The target is a bacterial Smr domain-containing protein: MEDEPIEFPISDELDLHTFRPKEVKELLPDYFDLCREKGIYRVRVIHGKGTGALREYVHAQLRKTESVERFELGDETSGGWGATRVWLKR

The starting design is a 91-residue minibinder: NIIMTKKEYRKEKKEELSKIAKELIKKYGVKKETKEFEKKLDDLINELVEFMVDAGEVVPGNEDEIVEDEEVYEIGAKDFMEQVKKLIKEQ

The two are predicted to dock like this:
């Protein structure tokens, strides 16, 4: 019996480490649209601390994404530099 | 866009990024290129190269080949140059 589609739960936290950058570009608009449908307007996007390349690529995609109101790199308080906080438009 | 093997791509990009780093070192000056500096630089190069390999388009039916994503390269190279400048200043 097949009871599971490809499972990708919609929540206020999205980990991008398992995605290729091209997949990230395609994923973000759709993911945020689903978040808004569920009443989730603050999403923590996890990209990691490594080189800045993934982070900067994610930020570039966020700037292009219509549903994004603003975003902010996480602060040092919780080791948040590996994540970006995203505010979605209502 | 150019299709190449991942092995060829890694070699080409490591050489290219090394050349960019050498130009930055020449421009900004480093008193000494310690083994620690060289290792940190090599780590930056390798990390970016692997990021670009992971970002590339898969050639249908051929896992060994890649097409470079121009946006990923542009963003990555710009970030790389900024990180190398920071590494130089830490000397």
């Amino acid at each position: 019996m097949e009871d599971e589609p490809i499972e990708f739960p919609i929540s206020d936290e999205l980990d991008l480490h398992t995605f290729r950058p091209k997949e990230v570009k395609e994923l973000l608009p759709d993911y945020f649209d689903l978040c808004r449908e569920k009443g989730i307007y603050r999403v923590r996007v996890i990209h990691g601390k490594g080189t800045g390349a993934l982070r900067e690529y994610v930020h570039a995609q966020l700037r292009k994404t219509e549903s994004v109101e603003r975003f902010e790199l996480g602060d040092e308080t919780s080791g948040g530099w590996g994540a970006t906080r995203v505010w979605l438009k209502r | 866009n150019i299709i190449m093997t991942k092995k060829e791509y890694r070699k080409e990009k490591k050489e290219e990024l090394s050349k960019i780093a050498k130009e930055l070192i020449k421009k900004y000056g480093v008193k000494k290129e310690t083994k620690e500096f060289e290792k940190k630089l090599d780590d930056l190069i390798n990390e970016l190269v692997e990021f670009m390999v992971d970002a590339g388009e898969v050639v249908p039916g051929n896992e060994d080949e890649i097409v470079e994503d121009e946006e990923v390269y542009e963003i990555g190279a710009k970030d790389f140059m900024e990180q190398v400048k920071k590494l130089i200043k830490e000397q």

The site spans a target loop at Thr51 and Gly52, the helix from Ala53 to Lys64, and a neighbouring stretch from Arg20 to Glu26. The binder's second helix sets Phe51 against target Pro21, Ala53 and Leu54, while its third helix lies along target Tyr57. All structures and binding outcomes here come from computation rather than measurement. Every change is made to the binder, and each design builds on the running best and is compared with it.

I'm tempted to drop the design with glutamate 47 to aspartate, leucine 48 to lysine and glutamate 57 to lysine. Would I miss a better binder?

Result: No, predicted binding declines, and no reliable pose emerges. In the starting design, binder Glu47 rests on target Thr51, Leu48 grazes target Ala53, and loop residue Glu57 forms a salt bridge with target Lys22. Reversing that charge could cause repulsion, though the three effects cannot be separated.

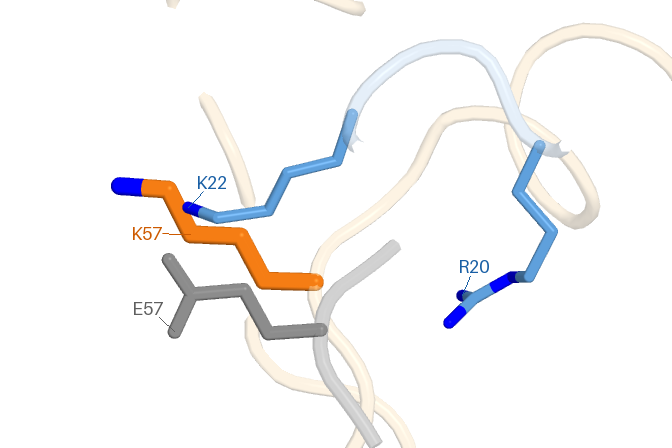
Glutamate 57 to lysine, overlaid on the earlier pose, with the old side chain gray, the new one orange, and target Arg20 and Lys22 blue. In every panel, a dashed line is a polar contact in that particular model; some don't hold up in repeat predictions, and the text doesn't count them.

What is the binding consequence of glycine 76 to isoleucine?

Result: Enhanced binding is predicted, and this becomes the running best. Gly76, in the binder's third helix, has no lasting target contact, whereas isoleucine reaches target Ala53, probably filling a gap with nonpolar surface. Binder Leu44 also meets target Thr51, although binder Asp79 loses target Gly52 and its salt bridge to Arg55.

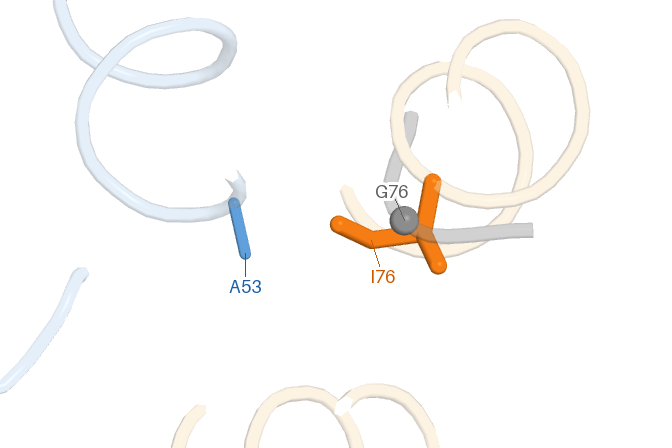
Glycine 76 to isoleucine, beside target Ala53.

Are glutamate 47 to aspartate and glutamate 71 to valine together enhancing, neutral or detrimental?

Result: Strongly detrimental to predicted affinity, with no dependable pose. Binder Glu71 forms salt bridges with target Lys25 and Lys64 and a hydrogen bond with target Gln61. Valine can make none of these, a plausible cost, and shortening binder Glu47 beside target Thr51 may add to it.

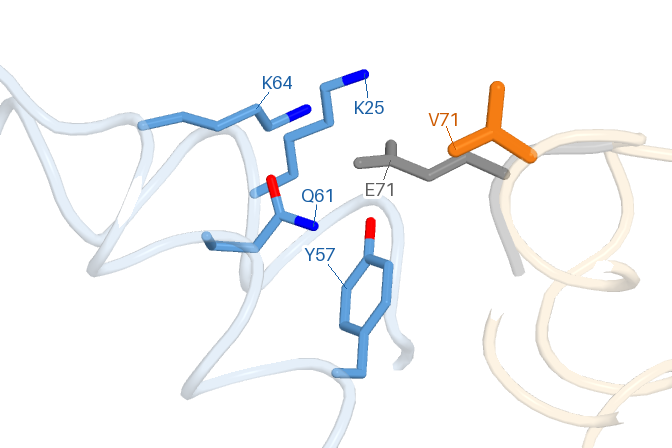
Glutamate 71 to valine, overlaid on the earlier pose, with target Lys25, Tyr57, Gln61 and Lys64.

Would I regret ordering glutamate 47 to threonine with glutamate 57 to tryptophan?

Result: Probably; predicted binding gets far worse, and the binder's placement becomes uncertain. Tryptophan cannot keep the salt bridge to target Lys22, and threonine may be too short to reach target Thr51.

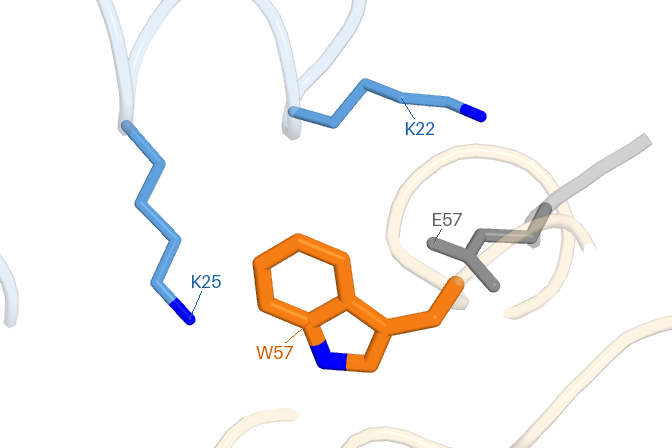
Glutamate 57 to tryptophan, near target Lys22 and Lys25.

Does phenylalanine 51 to leucine improve binding?

Result: No, it makes modelled binding much worse and leaves no convincing pose. The binder's ring lies against target Pro21, Ala53 and Leu54. Since leucine is also hydrophobic, this patch seems to need the size and flat shape of the ring as well.

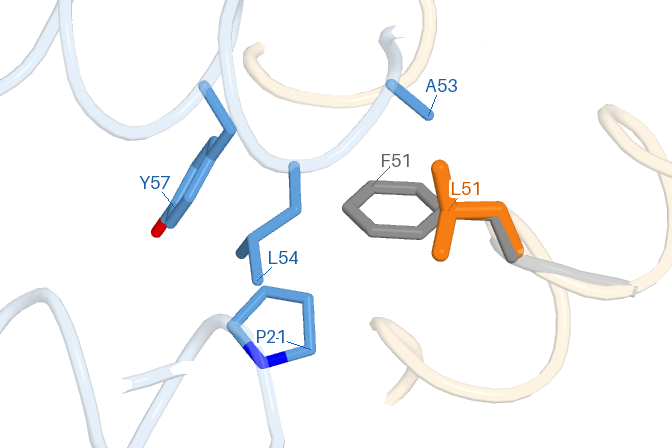
Phenylalanine 51 to leucine, overlaid on the earlier pose, with target Pro21, Ala53, Leu54 and Tyr57.

Should I expect valine 72 to isoleucine to boost binding?

Result: No, expect a decline. Both side chains sit against target Tyr57 from the binder's third helix, so the contacts do not explain the loss.

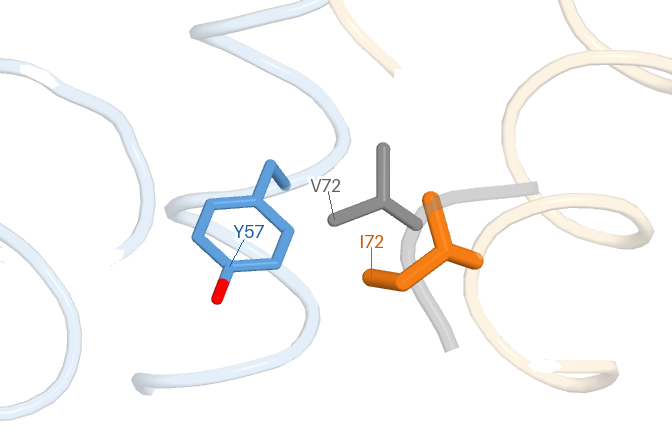
Valine 72 to isoleucine, beside target Tyr57.

Suppose I drop the design with leucine 44 to phenylalanine and glutamine 83 to histidine. Am I passing up a better binder?

Result: No, it is predicted to bind about the same, so the running best stays. Phenylalanine keeps leucine's contact with target Thr51, and binder Leu48 joins in, but histidine loses glutamine's hydrogen bond to that residue's backbone. The gain and loss may cancel.

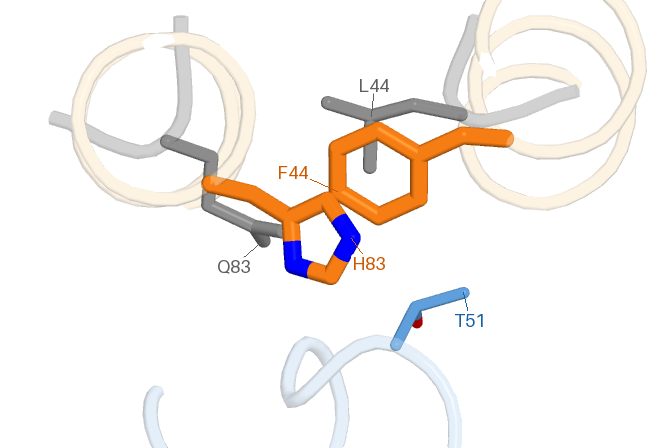
Leucine 44 to phenylalanine and glutamine 83 to histidine, around target Thr51.

How would you summarise the effect of leucine 44 to valine, aspartate 54 to serine and glutamate 57 to methionine?

Result: Reduced predicted binding. Each change gives something up: valine loses steady contact with target Thr51, serine loses a backbone hydrogen bond with target Arg20, and methionine only brushes target Lys22, where there was a salt bridge. Any of these could contribute.

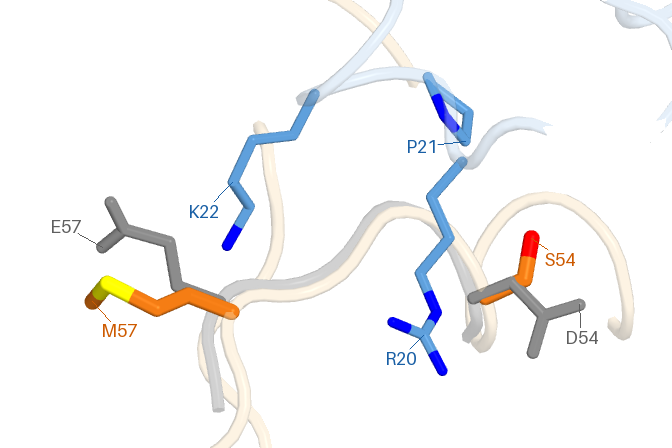
Aspartate 54 to serine and glutamate 57 to methionine, with target Arg20, Pro21 and Lys22.

How would you classify methionine 4 to tyrosine, aspartate 54 to glutamate and aspartate 79 to valine: enhancing, neutral or detrimental?

Result: Strongly enhancing in the prediction, and all three enter the running best. Binder Asp79 sits near the like charge of target Glu56, whereas valine fits against target Gly52, Ala53 and Glu56. Trading repulsion for packing is a likely benefit, though it is not tested alone. Binder Glu54 touches target Pro21 in place of the Arg20 hydrogen bond, and position 4 has no stable contact either way. Elsewhere, binder Asp69 gains a salt bridge to target Lys25, while binder Glu57 loses its bridge to target Lys22.

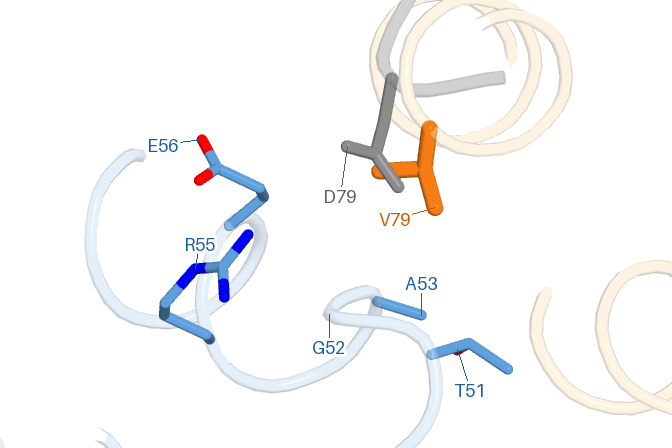
Aspartate 79 to valine, with target Thr51, Gly52, Ala53, Arg55 and Glu56.

Is glutamate 54 to aspartate with valine 72 to isoleucine something I'd regret ordering?

Result: No, it improves predicted binding, and both changes carry forward. The two positions keep their partners, target Pro21 and Tyr57. Nearby, binder Asp69 gains packing and a hydrogen bond with target Tyr57, and binder Glu71 settles against target Lys64. Ile72 fares worse on its own in an earlier design, so either its value depends on its surroundings or the return to Asp54 outweighs it.

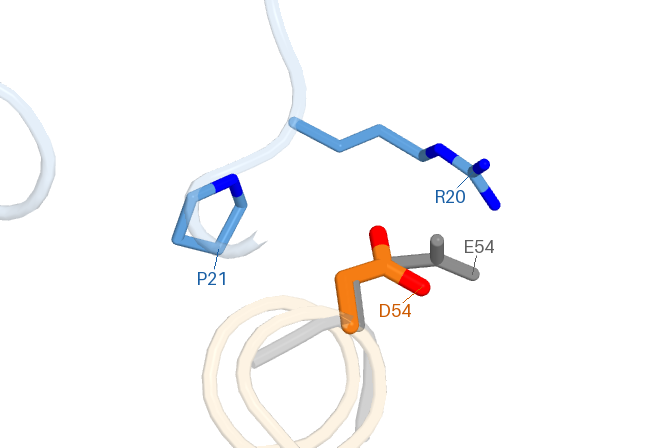
Glutamate 54 to aspartate, near target Arg20 and Pro21.

Does aspartate 54 to tryptophan improve binding to the target?

Result: No, computed binding is far worse. Tryptophan touches more of the target, covering Phe19, Arg20 and Pro21 and making a backbone hydrogen bond with Arg20. However, binder Phe51 loses target Tyr57, and binder Asp69 loses its polar links to target Lys25 and Tyr57. The bulky ring may shift the binder off more valuable contacts.

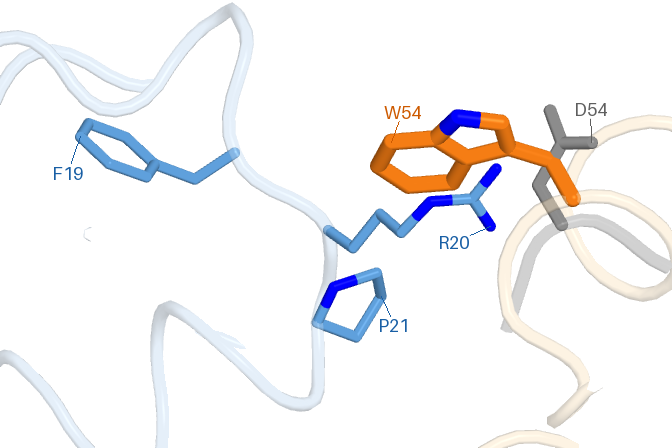
Aspartate 54 to tryptophan, with the old binder overlaid on the new pose, beside target Phe19, Arg20 and Pro21.

Is glutamine 83 to serine likely to boost binding?

Result: No, a decline is predicted. From the binder's third helix, Gln83 leans on target Thr51 and hydrogen-bonds to its backbone. Serine is also polar but hardly reaches that residue, which suggests that length matters here.

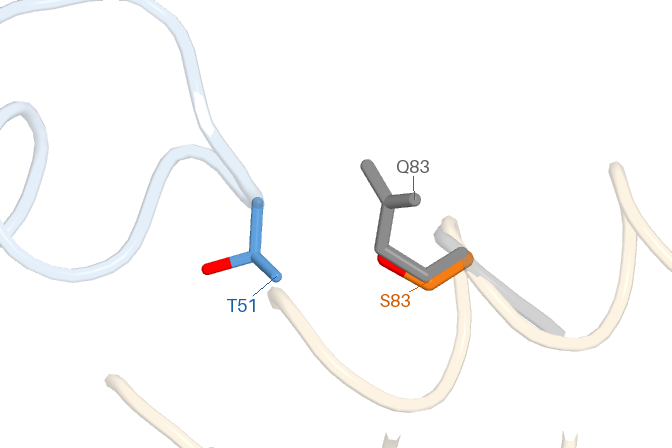
Glutamine 83 to serine, beside target Thr51.

If I skip the design with glutamate 47 to aspartate, aspartate 69 to histidine and isoleucine 75 to methionine, do I miss a better binder?

Result: No, predicted binding falls sharply. Histidine in the binder's loop gives up the salt bridge to target Lys25 and both interactions with target Tyr57. That looks like the main cost, since methionine still meets target Glu56 and Tyr57, and position 47 loses only a faint touch on target Thr51. The other changes cannot be ruled out, however.

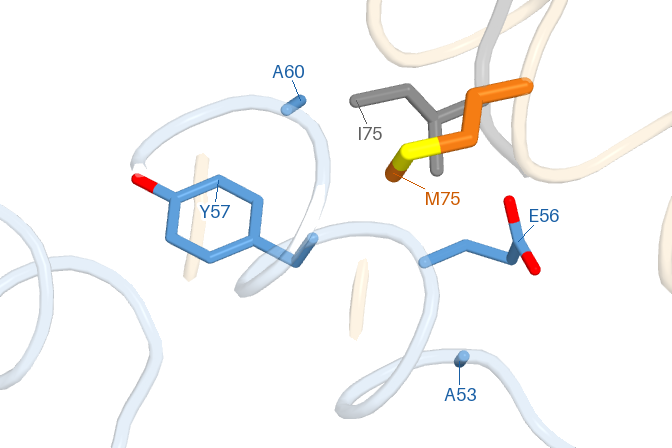
Isoleucine 75 to methionine, with target Ala53, Glu56, Tyr57 and Ala60.

What happens to binding with phenylalanine 51 to asparagine, glutamate 57 to histidine and glutamine 83 to glutamate?

Result: Greatly reduced binding is predicted, with no trustworthy pose. Small, polar asparagine replaces the ring that contacts target Pro21, Ala53, Leu54 and Tyr57, and glutamate puts a charge beside the backbone of target Thr51. Binder Glu57 now lies near target Glu26, but any relief from removing that repulsion appears to be overwhelmed.

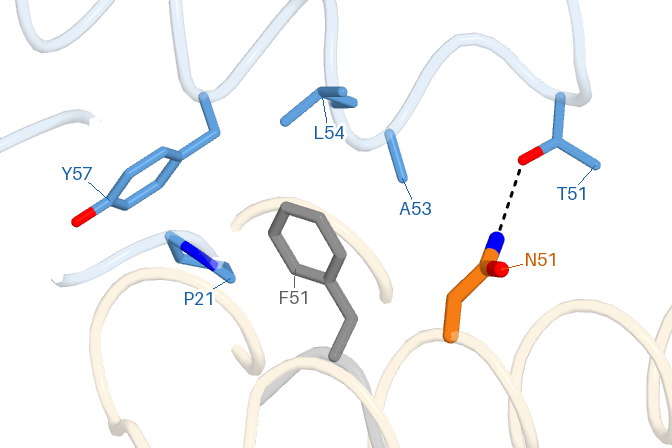
Phenylalanine 51 to asparagine, with target Pro21, Thr51, Ala53, Leu54 and Tyr57.

Is glutamate 47 to leucine with leucine 48 to serine enhancing, neutral or detrimental?

Result: Highly detrimental to modelled affinity, and the binder finds no clear placement. In the running best, Glu47 only skims target Thr51, while Leu48 rests against it. Serine probably loses that nonpolar contact and may weaken the second helix, though its effect is not isolated.

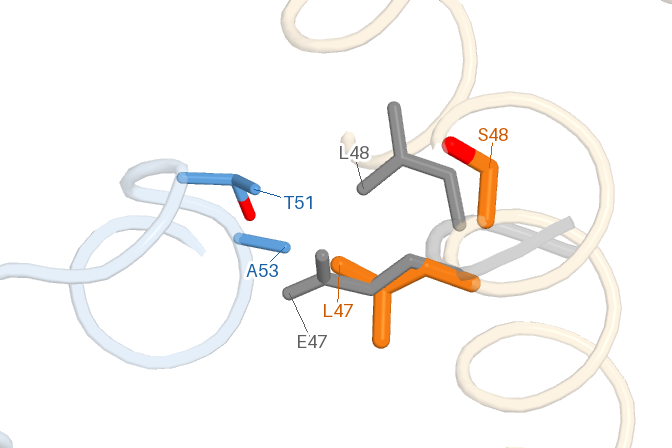
Leucine 48 to serine and glutamate 47 to leucine, near target Thr51 and Ala53.

Would I be sorry to order glutamate 47 to aspartate, valine 58 to leucine and isoleucine 75 to lysine?

Result: Probably; expected binding is much worse. Lysine gives up isoleucine's packing against target Glu56 and Tyr57 and brings a positive charge near target Arg63, a likely source of repulsion. Binder Asp69 also loses target Lys25 and Tyr57, and new contacts from binder Ala55 and Glu57 apparently fail to compensate. Binder positions 47 and 58 make little contact before or after.

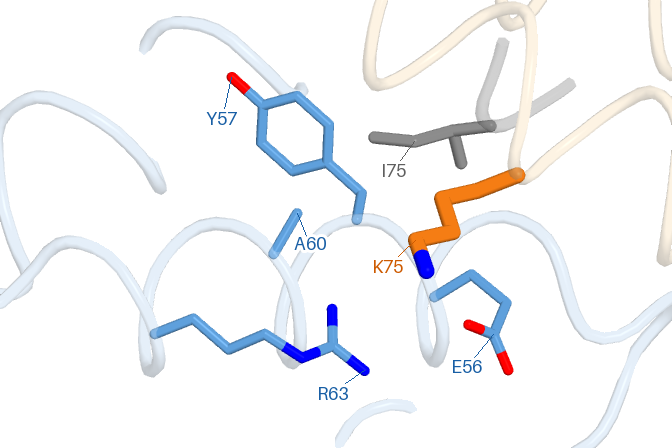
Isoleucine 75 to lysine, with target Glu56, Tyr57, Ala60 and Arg63.

Should I expect a boost from alanine 55 to valine, isoleucine 72 to tryptophan and valine 79 to threonine?

Result: No, expect a steep decline. Binder Val55 and Trp72 still meet target Pro21 and Tyr57 respectively, but threonine keeps only target Gly52, losing Thr51, Ala53 and Glu56. Binder Asp69 again lets go of target Lys25 and Tyr57. Added bulk and a more polar position 79 may both be responsible.

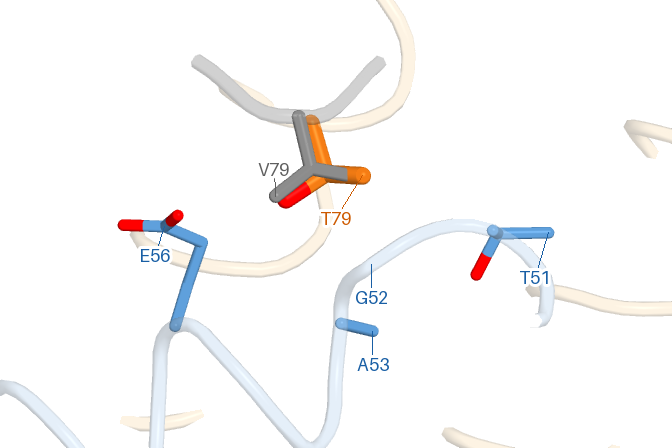
Valine 79 to threonine, with target Thr51, Gly52, Ala53 and Glu56.

The best design overall is predicted to bind far better than the start, and carries methionine 4 to tyrosine, valine 72 to isoleucine, glycine 76 to isoleucine and aspartate 79 to valine: NIIYTKKEYRKEKKEELSKIAKELIKKYGVKKETKEFEKKLDDLINELVEFMVDAGEVVPGNEDEIVEDEEIYEIIAKVFMEQVKKLIKEQ

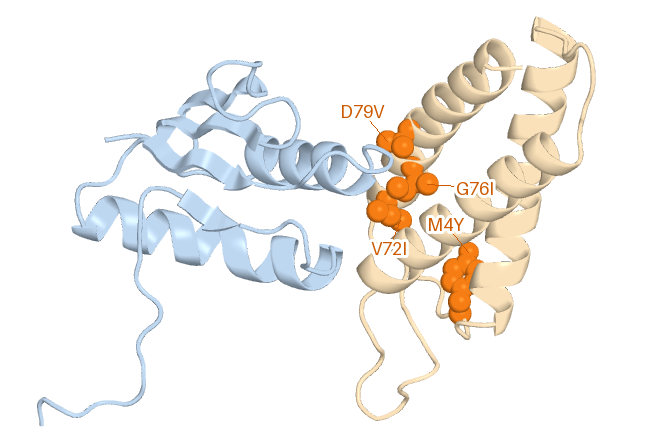
The final complex, with the target pale blue, the binder pale orange, and side chains that differ from the start as orange spheres.

Against this target, the predictions favor a nonpolar centre with well-placed polar edges. The centre needs the aromatic ring of binder Phe51 over target Pro21, Ala53, Leu54 and Tyr57. Branched hydrophobic side chains surround it: Ile76 on target Ala53, Val79 around target Gly52, Ile72 and Ile75 on target Tyr57, and Leu44 and Leu48 on target Thr51. Phe51 and Ile76 have the clearest support, because single changes isolate them.

At the edges, the predictions favor binder Gln83, long enough to reach the backbone of target Thr51, and acidic residues at binder positions 69 and 71, facing target Lys25 and Lys64. The evidence for those acids comes from combined changes, as does the case for keeping binder Glu47, which makes little contact although every design that replaces it fares worse.

The predictions argue against shrinking binder positions 51 or 83 and against tryptophan at 54. With less certainty, they also disfavor tryptophan at 72, a positive charge at 75, and polar or charged side chains at 48 and 79. Extra contact at one position appears worthwhile only if the rest of the interface largely holds together.